# Side-chain swaps in a nanobody against a DjlA N-terminal domain-containing protein

A largely helical surface that mixes exposed hydrocarbon with charged side chains poses a chemical problem: a binder must cover the nonpolar parts without stranding charges away from water. The target here is a co-chaperone DjlA N-terminal domain-containing protein from a Planctomycetaceae bacterium, and the binder is a 123-residue nanobody. All structures and binding outcomes are computed, not measured in the laboratory.

Target sequence: MDKQQTVDYLVNIYAVIAADGEVERSETRVFEVIAREIGAGFFERKKAIEAYKESQATATLTGRWSEKVRNLEDMLFAAYCSGSLAPDEKEIIVTQARVLGIEKEQLTVIKTEAKQRFDALR

Starting nanobody: QVKLEESGGGSVQAGGSLRLSCAASGHTIRKFGVGWFRQVPGKEREGVARIRAYDGTTWYADSVRDRFTISQDNAKNTVYLQMNSLKLEDTAIYYCTLGPWNLSGPGGTDDVWGQGTQVTVSS

The predicted pose of the binder on its target:
């Protein structure tokens, strides 16, 4: 991913963790773990947070299909790490899946894998 | 990053068989449509076969439908193309592809490609 694609990726993660208006320390840690996994530096992380705070919306992803699928999985993983999958978080994720053209059955597979990742931490 | 590693290409006489393998890493294949394209030098790439790895639903190009079989081993994160009754016109570079889950055709927006493996059919 290029720099802008990386920023857009992280906007969607932050949208999930900020869905209820407050970002806790555990959610910040999840955001930073995901950021490191995709190779995002300090500037990409800062730009993503600023972009979300201005728009209050998810970003359109322009990268490869595999990166779009991973983004949804990471969004679901972040939602599980912040507690339960709250209605506001669920709406963000379902809306993003629709924008990407991801079918309900495929989203269920992605959700199961995100849940397995979360359960492995406990 | 998802990576695709193709193997199993080579030379065979017409009427023979080959089995291509595509091992995926970085993602589980059951989240994707995985398939095969081929290209004869100087011609456009064409779709060969595709599988929805979650449930095993398949698509085949008409030129290969009764001769080629796509399959998967989700435990090995691998997709196979069994090519039987090979013809001279099957000579091409075969590419493994991973992309959208839709199966209405060859998968018009495949997003990750392997490096390709040569299949040569001789008379």
């Amino acid at each position: 991913m290029d720099k802008q694609q990386t920023v857009d990726y992280l906007v969607n993660i932050y949208a999930v963790i900020a869905a209820d208006g407050e970002v806790e320390r555990s959610e910040t840690r999840v955001f930073e773990v995901i950021a490191r996994e995709i190779g995002a530096g300090f500037f990409e992380r800062k730009k993503a947070i600023e972009a979300y705070k201005e728009s209050q919306a998810t970003a359109t992803l322009t990268g490869r299909w595999s990166e779009k699928v991973r983004n949804l999985e990471d969004m679901l993983f972040a939602a599980y790490c912040s507690g339960s999958l709250a209605p506001d978080e669920k709406e963000i994720i379902v809306t993003q899946a629709r924008v990407l053209g991801i079918e309900k059955e495929q989203l269920t597979v992605i959700k199961t894998e995100a849940k397995q990742r979360f359960d492995a931490l406990r | 990053q998802v990576k695709l590693e193709e193997s199993g290409g080579g030379s065979v006489q017409a009427g023979g068989s080959l089995r291509l393998s595509c091992a995926a890493s970085g993602h589980t294949i059951r989240k994707f449509g995985v398939g095969w394209f081929r290209q004869v030098p100087g011609k456009e790439r064409e779709g060969v076969a595709r599988i929805r790895a979650y449930d095993g639903t398949t698509w085949y190009a008409d030129s290969v439908r009764d001769r080629f079989t796509i399959s998967q081993d989700n435990a090995k994160n691998t997709v196979y193309l069994q090519m039987n009754s090979l013809k001279l016109e099957d000579t091409a570079i075969y590419y493994c592809t991973l992309g959208p889950w839709n199966l209405s055709g060859p998968g018009g927006t495949d997003d990750v490609w392997g490096q390709g493996t040569q299949v040569t059919v001789s008379s």

Numbering is sequential along each chain rather than following an antibody scheme. The target presents nonpolar W65, V69, V109 and I110 among basic R64 and R70, acidic E73, E105 and E113, and polar S66 and Q106. Each step swaps binder residues in the incumbent, the best design so far.

## Step 1: R30→N + F32→Y + R52→G

In CDR1, R30 rests on target V109 and F32 on target W65, S66 and V69. R52 in CDR2 grazes target E103. Our model suggests that these swaps severely hinder recognition. No reliable pose emerges, so the starting design stays. Losing two arginines near an acidic surface may matter, but no swap is isolated.

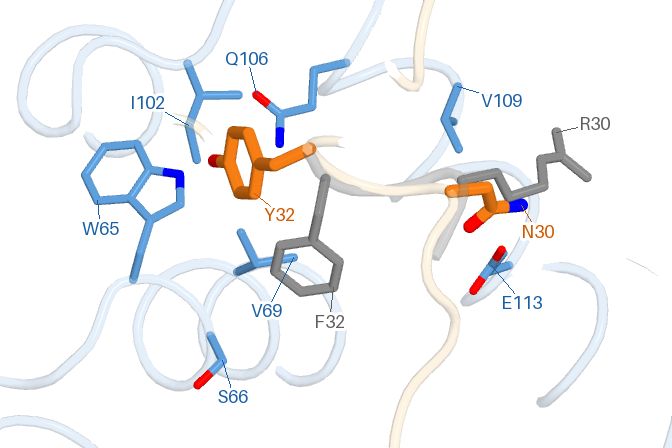
F32→Y and R30→N laid onto the earlier pose near target W65, V69 and V109, with old side chains gray, new ones orange and target residues blue. Dashes in these pictures mark polar contacts in a single prediction; the text goes by what most predictions agree on, which may be fewer bonds.

## Step 2: F32→I + Y54→N

F32 covers target W65, S66 and V69, while Y54 in CDR2 leans on target V109. Predicted binding is much weakened relative to the incumbent, and the complex is uncertain. Both swaps remove aromatic rings, plausibly leaving nonpolar target surface uncovered.

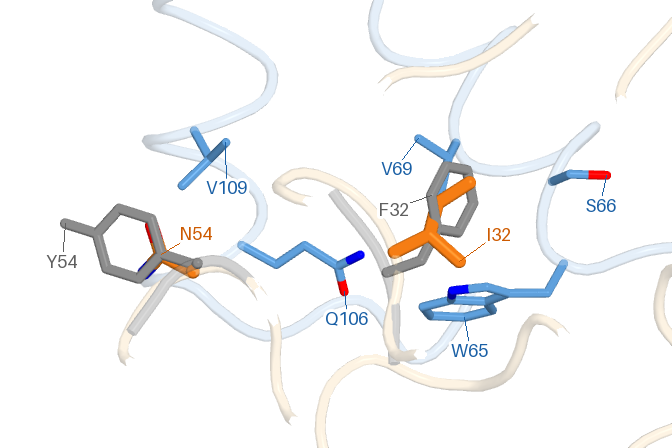
F32→I and Y54→N with target W65, S66, V69, Q106 and V109.

## Step 3: T28→K + K31→F + T109→E

In CDR1, T28 hydrogen-bonds to target E113. K31 lies across target V69 and I110, forms salt bridges with E73 and E113, and reaches Q106 through a backbone hydrogen bond. The binder's T109, in CDR3, has no steady contact. The variant shows improved predicted binding and becomes the incumbent.

K28 now forms a salt bridge with target E113. F31 packs against target V69, V109, I110 and E113, and its backbone hydrogen-bonds to W65. The binder's E109 stays uninvolved. Binder Y54 and W101 gain target Q106 and I110, respectively, while V2 and H27 lose target S66 and F32 loses V69. A ring probably suits this nonpolar patch, with the new lysine preserving charge pairing, although the contributions cannot be separated.

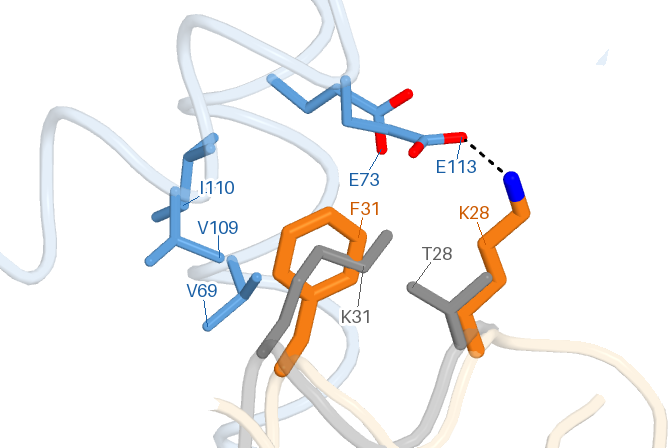
K31→F and T28→K with target V69, E73, V109, I110 and E113.

## Step 4: K28→Y + F32→W + D111→Y

K28 pairs with target E113, and F32 touches target W65 and S66. D111 in CDR3 lies against target R64 and W65, hydrogen-bonding to the latter's backbone. The computed result is far weaker binding, without a dependable pose. Added bulk and the loss of two complementary charges are both possible causes.

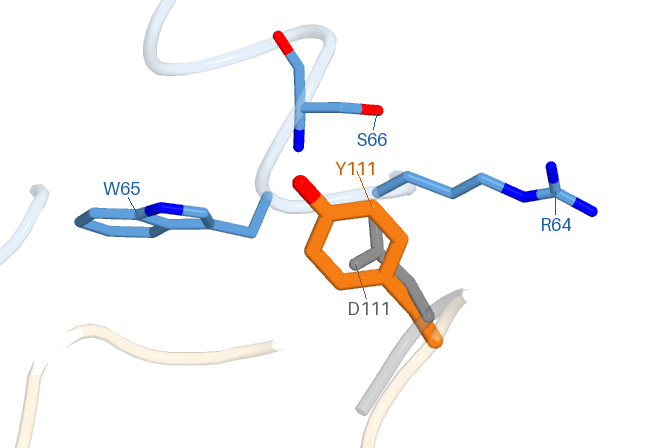
D111→Y laid onto the earlier pose beside target R64, W65 and S66.

## Step 5: F31→Y + Y54→Q

F31 occupies the patch around target V69, V109 and I110, and Y54 touches target Q106 and V109. Our model suggests that this pair strongly hinders recognition, and it cannot place the binder confidently. A hydroxyl at 31 may be costly to bury, while glutamine at 54 offers less nonpolar surface.

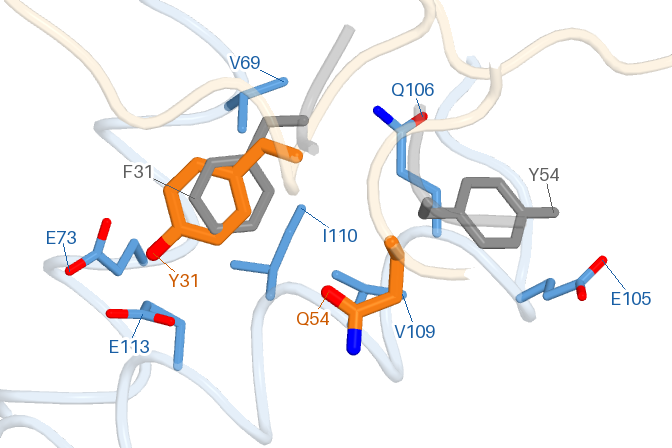
F31→Y and Y54→Q with target V69, Q106, V109 and I110.

## Step 6: Y54→I + P100→S + D111→E

Y54 meets target Q106 and V109, P100 in CDR3 rests on target W65, and D111 contacts target R64 and W65. Predicted binding is weakened relative to the incumbent.

I54 and S100 keep their predecessors' partners. E111 packs on target R64 and S66, hydrogen-bonding to S66 and to the backbone of both W65 and S66. Binder R30 gains a salt bridge to target E113, and W101 trades target I110 for W65, but G26 and H27 release target R70. That release, or the loss of proline's rigidity, may outweigh the new bonds.

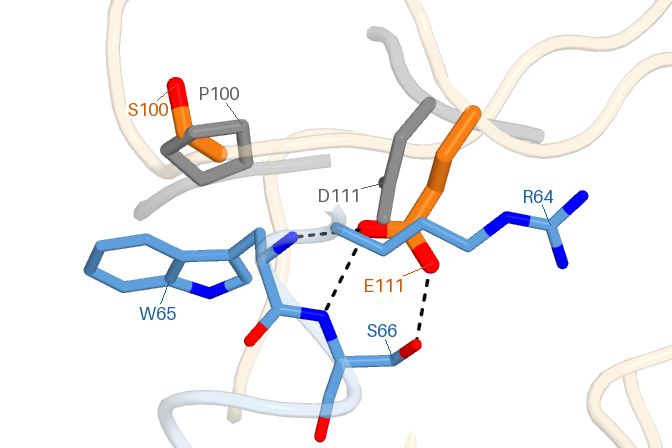
D111→E and P100→S with target R64, W65 and S66.

## Step 7: G26→L + F32→N

The backbone of G26 in CDR1 hydrogen-bonds to target R70, and F32 packs against target W65 and S66. The variant shows reduced predicted binding. L26 only brushes R70, and N32 replaces ring packing with a hydrogen bond to W65. Binder D110 takes over D111's contacts with target R64 and W65. The polar bond may be poor compensation for lost packing and the lost backbone bond.

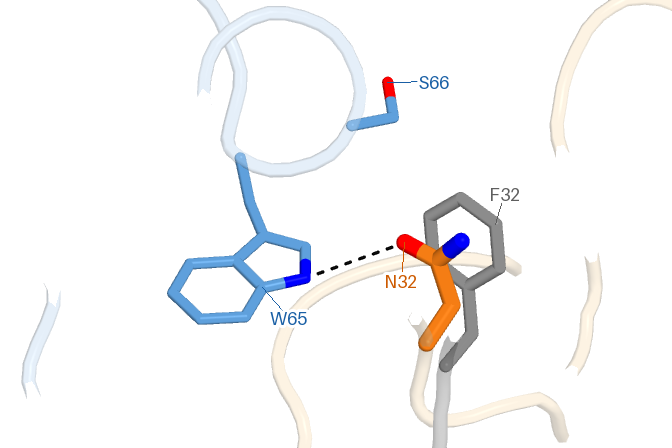
F32→N with target W65 and S66.

## Step 8: G26→D + F31→H

G26 bonds to target R70, while F31 covers target V69, V109 and I110. Computed binding is far weaker, and no trustworthy pose results. Histidine may be too polar for this patch, or aspartate may disfavor a backbone shape that glycine permits.

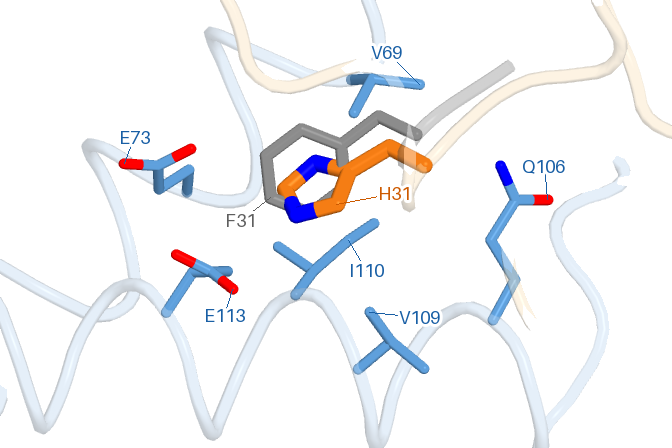
F31→H with target V69, E73, V109, I110 and E113.

## Step 9: F32→W + Y54→F

F32 sits against target W65 and S66, and Y54 against target Q106 and V109. Our model suggests that the pair greatly hinders recognition, leaving the pose unresolved. Both positions remain aromatic, so ring size at 32 or the hydroxyl at 54 may matter.

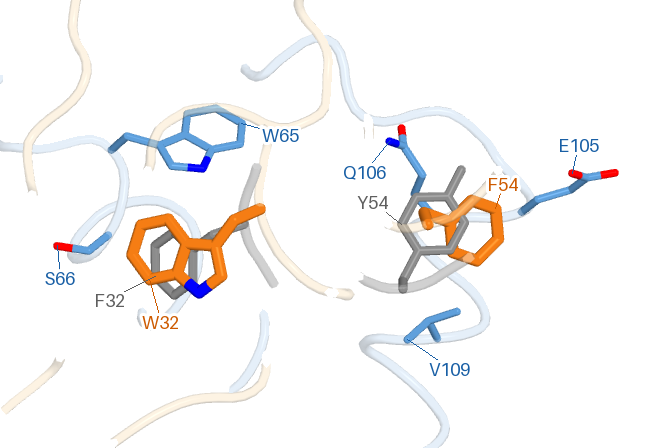
Y54→F and F32→W with target W65, S66, Q106 and V109.

## Step 10: G99→N + W101→Y

In CDR3, G99 skims target W65, and W101 packs on target Q106 and I110. Predicted binding is sharply weakened relative to the incumbent, with no settled placement. A side chain at 99 could distort the loop, and tyrosine may fill less space than tryptophan.

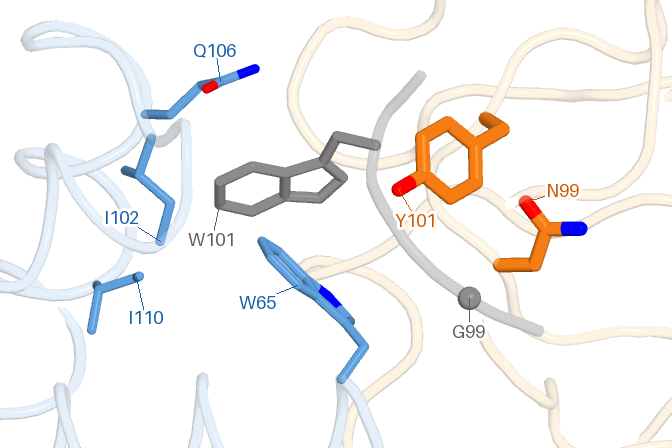
W101→Y and G99→N laid onto the earlier pose near target W65, Q106 and I110.

## Step 11: G99→Y + P100→I

G99 and P100 both adjoin target W65, with proline making the firmer contact. The variant shows greatly reduced predicted binding and no credible pose. Glycine and proline have distinctive backbone preferences, so replacing both may reshape CDR3.

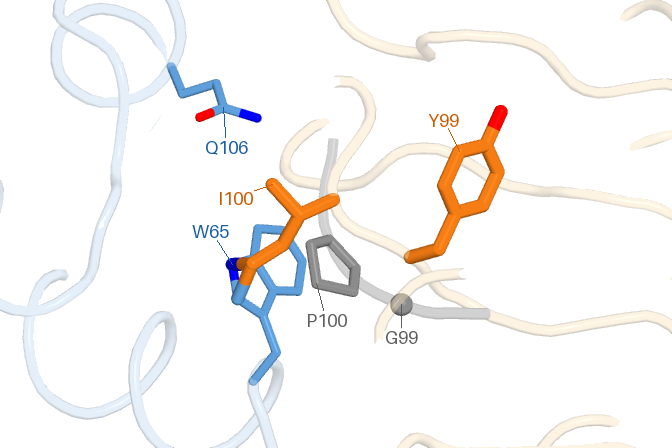
P100→I and G99→Y with target W65 and Q106.

## Step 12: F32→H + G99→R

F32 packs on target W65 and S66, while G99 scarcely reaches W65. The calculation gives far weaker binding and an uncertain complex. Histidine's polarity or arginine's bulk and charge could disrupt packing around the target's indole ring.

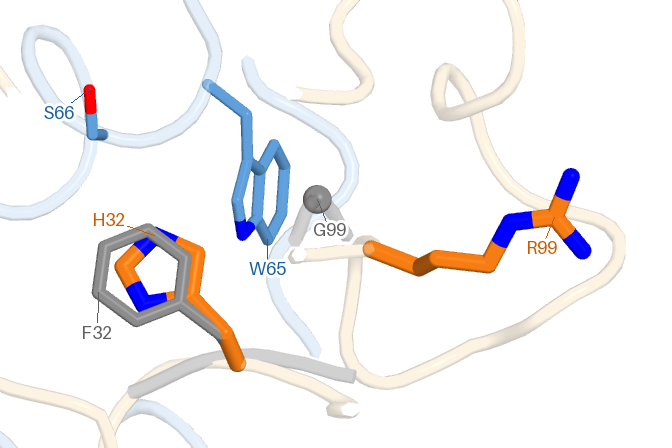
F32→H and G99→R with target W65 and S66.

## Step 13: F32→L + Y54→F + G99→S

F32 and G99 border target W65, and Y54 touches target Q106 and V109. Our model suggests that these swaps markedly hinder recognition, again without a reliable pose. Even modest changes may disturb a close fit, but which one matters is unresolved.

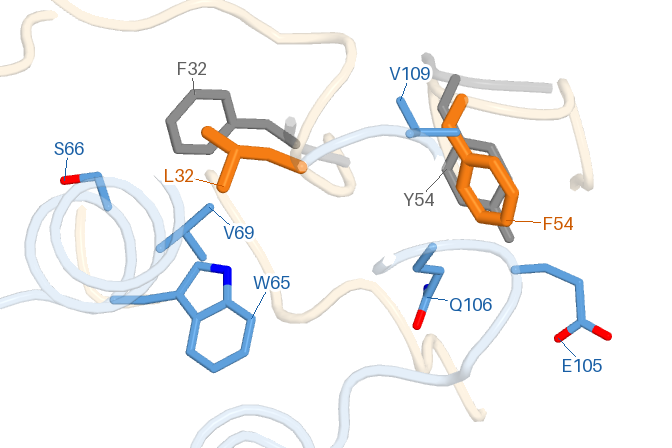
Y54→F and F32→L with target W65, S66, V69, Q106 and V109.

## Step 14: F32→Y + D111→E

F32 contacts target W65 and S66, and D111 lies along target R64 and W65. Predicted binding is greatly improved, and this variant becomes the incumbent.

Y32 packs on target W65, S66 and V69. E111 repeats its step 6 contacts with target R64, W65 and S66, probably helped by its extra methylene. Binder H27 gains a hydrogen bond to target E73, R30 a salt bridge to E113, and W101 packing on W65, while F31 loses target V109. Each swap appeared earlier in a losing variant (steps 1 and 6), so either the companion swaps there were harmful or these two work best together.

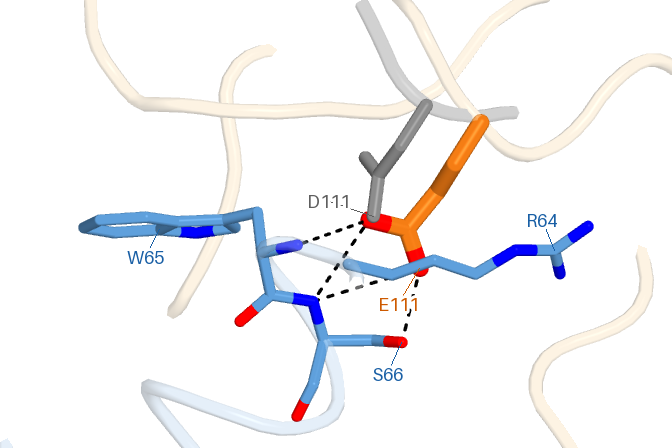
D111→E with target R64, W65 and S66.

## Step 15: A53→G + P106→S

Neither the binder's A53 in CDR2 nor its P106 in CDR3 steadily touches the target. The variant shows improved predicted binding and replaces the incumbent. The new residues make no steady contacts either, so contacts do not explain the gain. Both swaps loosen the backbone, which might help the loops settle.

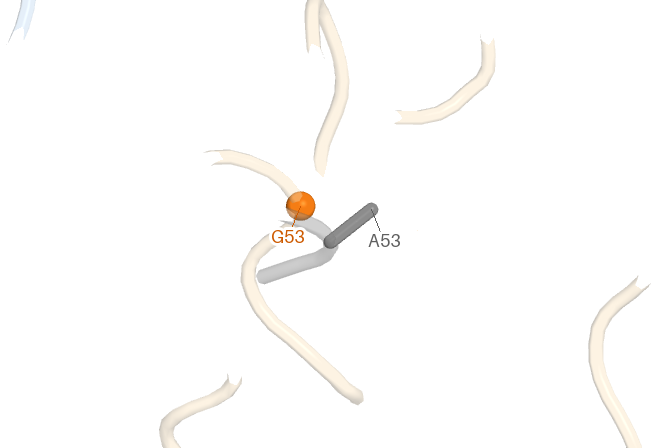
A53→G, with no target residue close enough to be drawn.

## Step 16: K28→S + W101→G

K28 forms a salt bridge with target E113, and W101 spans target W65, Q106 and I110. Computed binding is far weaker, so the incumbent stands. S28 has no steady partner, and G101 makes only a backbone hydrogen bond to target Q106. Binder Y32 loses target V69, F31 trades target E73 for V109, and Y54's hydrogen bond moves from target Q106 to E103. Removing a charge pair and a large ring together probably explains the drop.

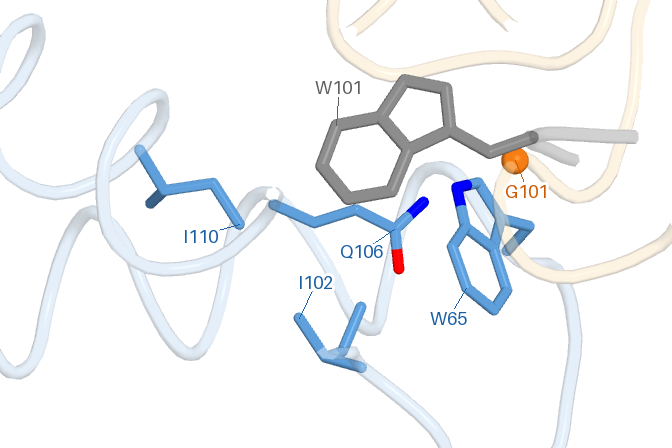
W101→G with target W65, I102, Q106 and I110.

## The resulting design

The best design comes from step 15 and carries T28→K + K31→F + F32→Y + A53→G + P106→S + T109→E + D111→E. Its modelled interface is confident, and its predicted binding is far better than the start's.

Final nanobody: QVKLEESGGGSVQAGGSLRLSCAASGHKIRFYGVGWFRQVPGKEREGVARIRGYDGTTWYADSVRDRFTISQDNAKNTVYLQMNSLKLEDTAIYYCTLGPWNLSGSGGEDEVWGQGTQVTVSS

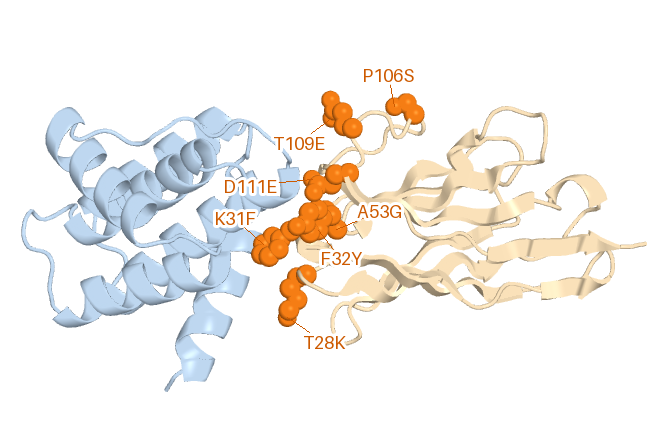
The whole final complex, with the target pale blue, the binder pale orange and side chains that differ from the start as orange spheres.

## What this target wants

The predictions favor an aromatic core: binder F31 over target V69 and I110, Y32 against W65 and V69, W101 across W65, Q106 and I110, and Y54 on Q106 and V109. Around it, they favor basic side chains at binder 28 and 30 for target E113, H27 by target R70 and E73, and glutamate at 111 to reach the backbone of target W65 and S66.

They also favor keeping the binder's G26, G99 and P100. Changes to avoid include polar rings at 31, tryptophan or nonaromatic residues at 32, and smaller residues at 101 or replacements for Y54. Every step combines swaps, so these preferences are inferences from combinations rather than isolated effects.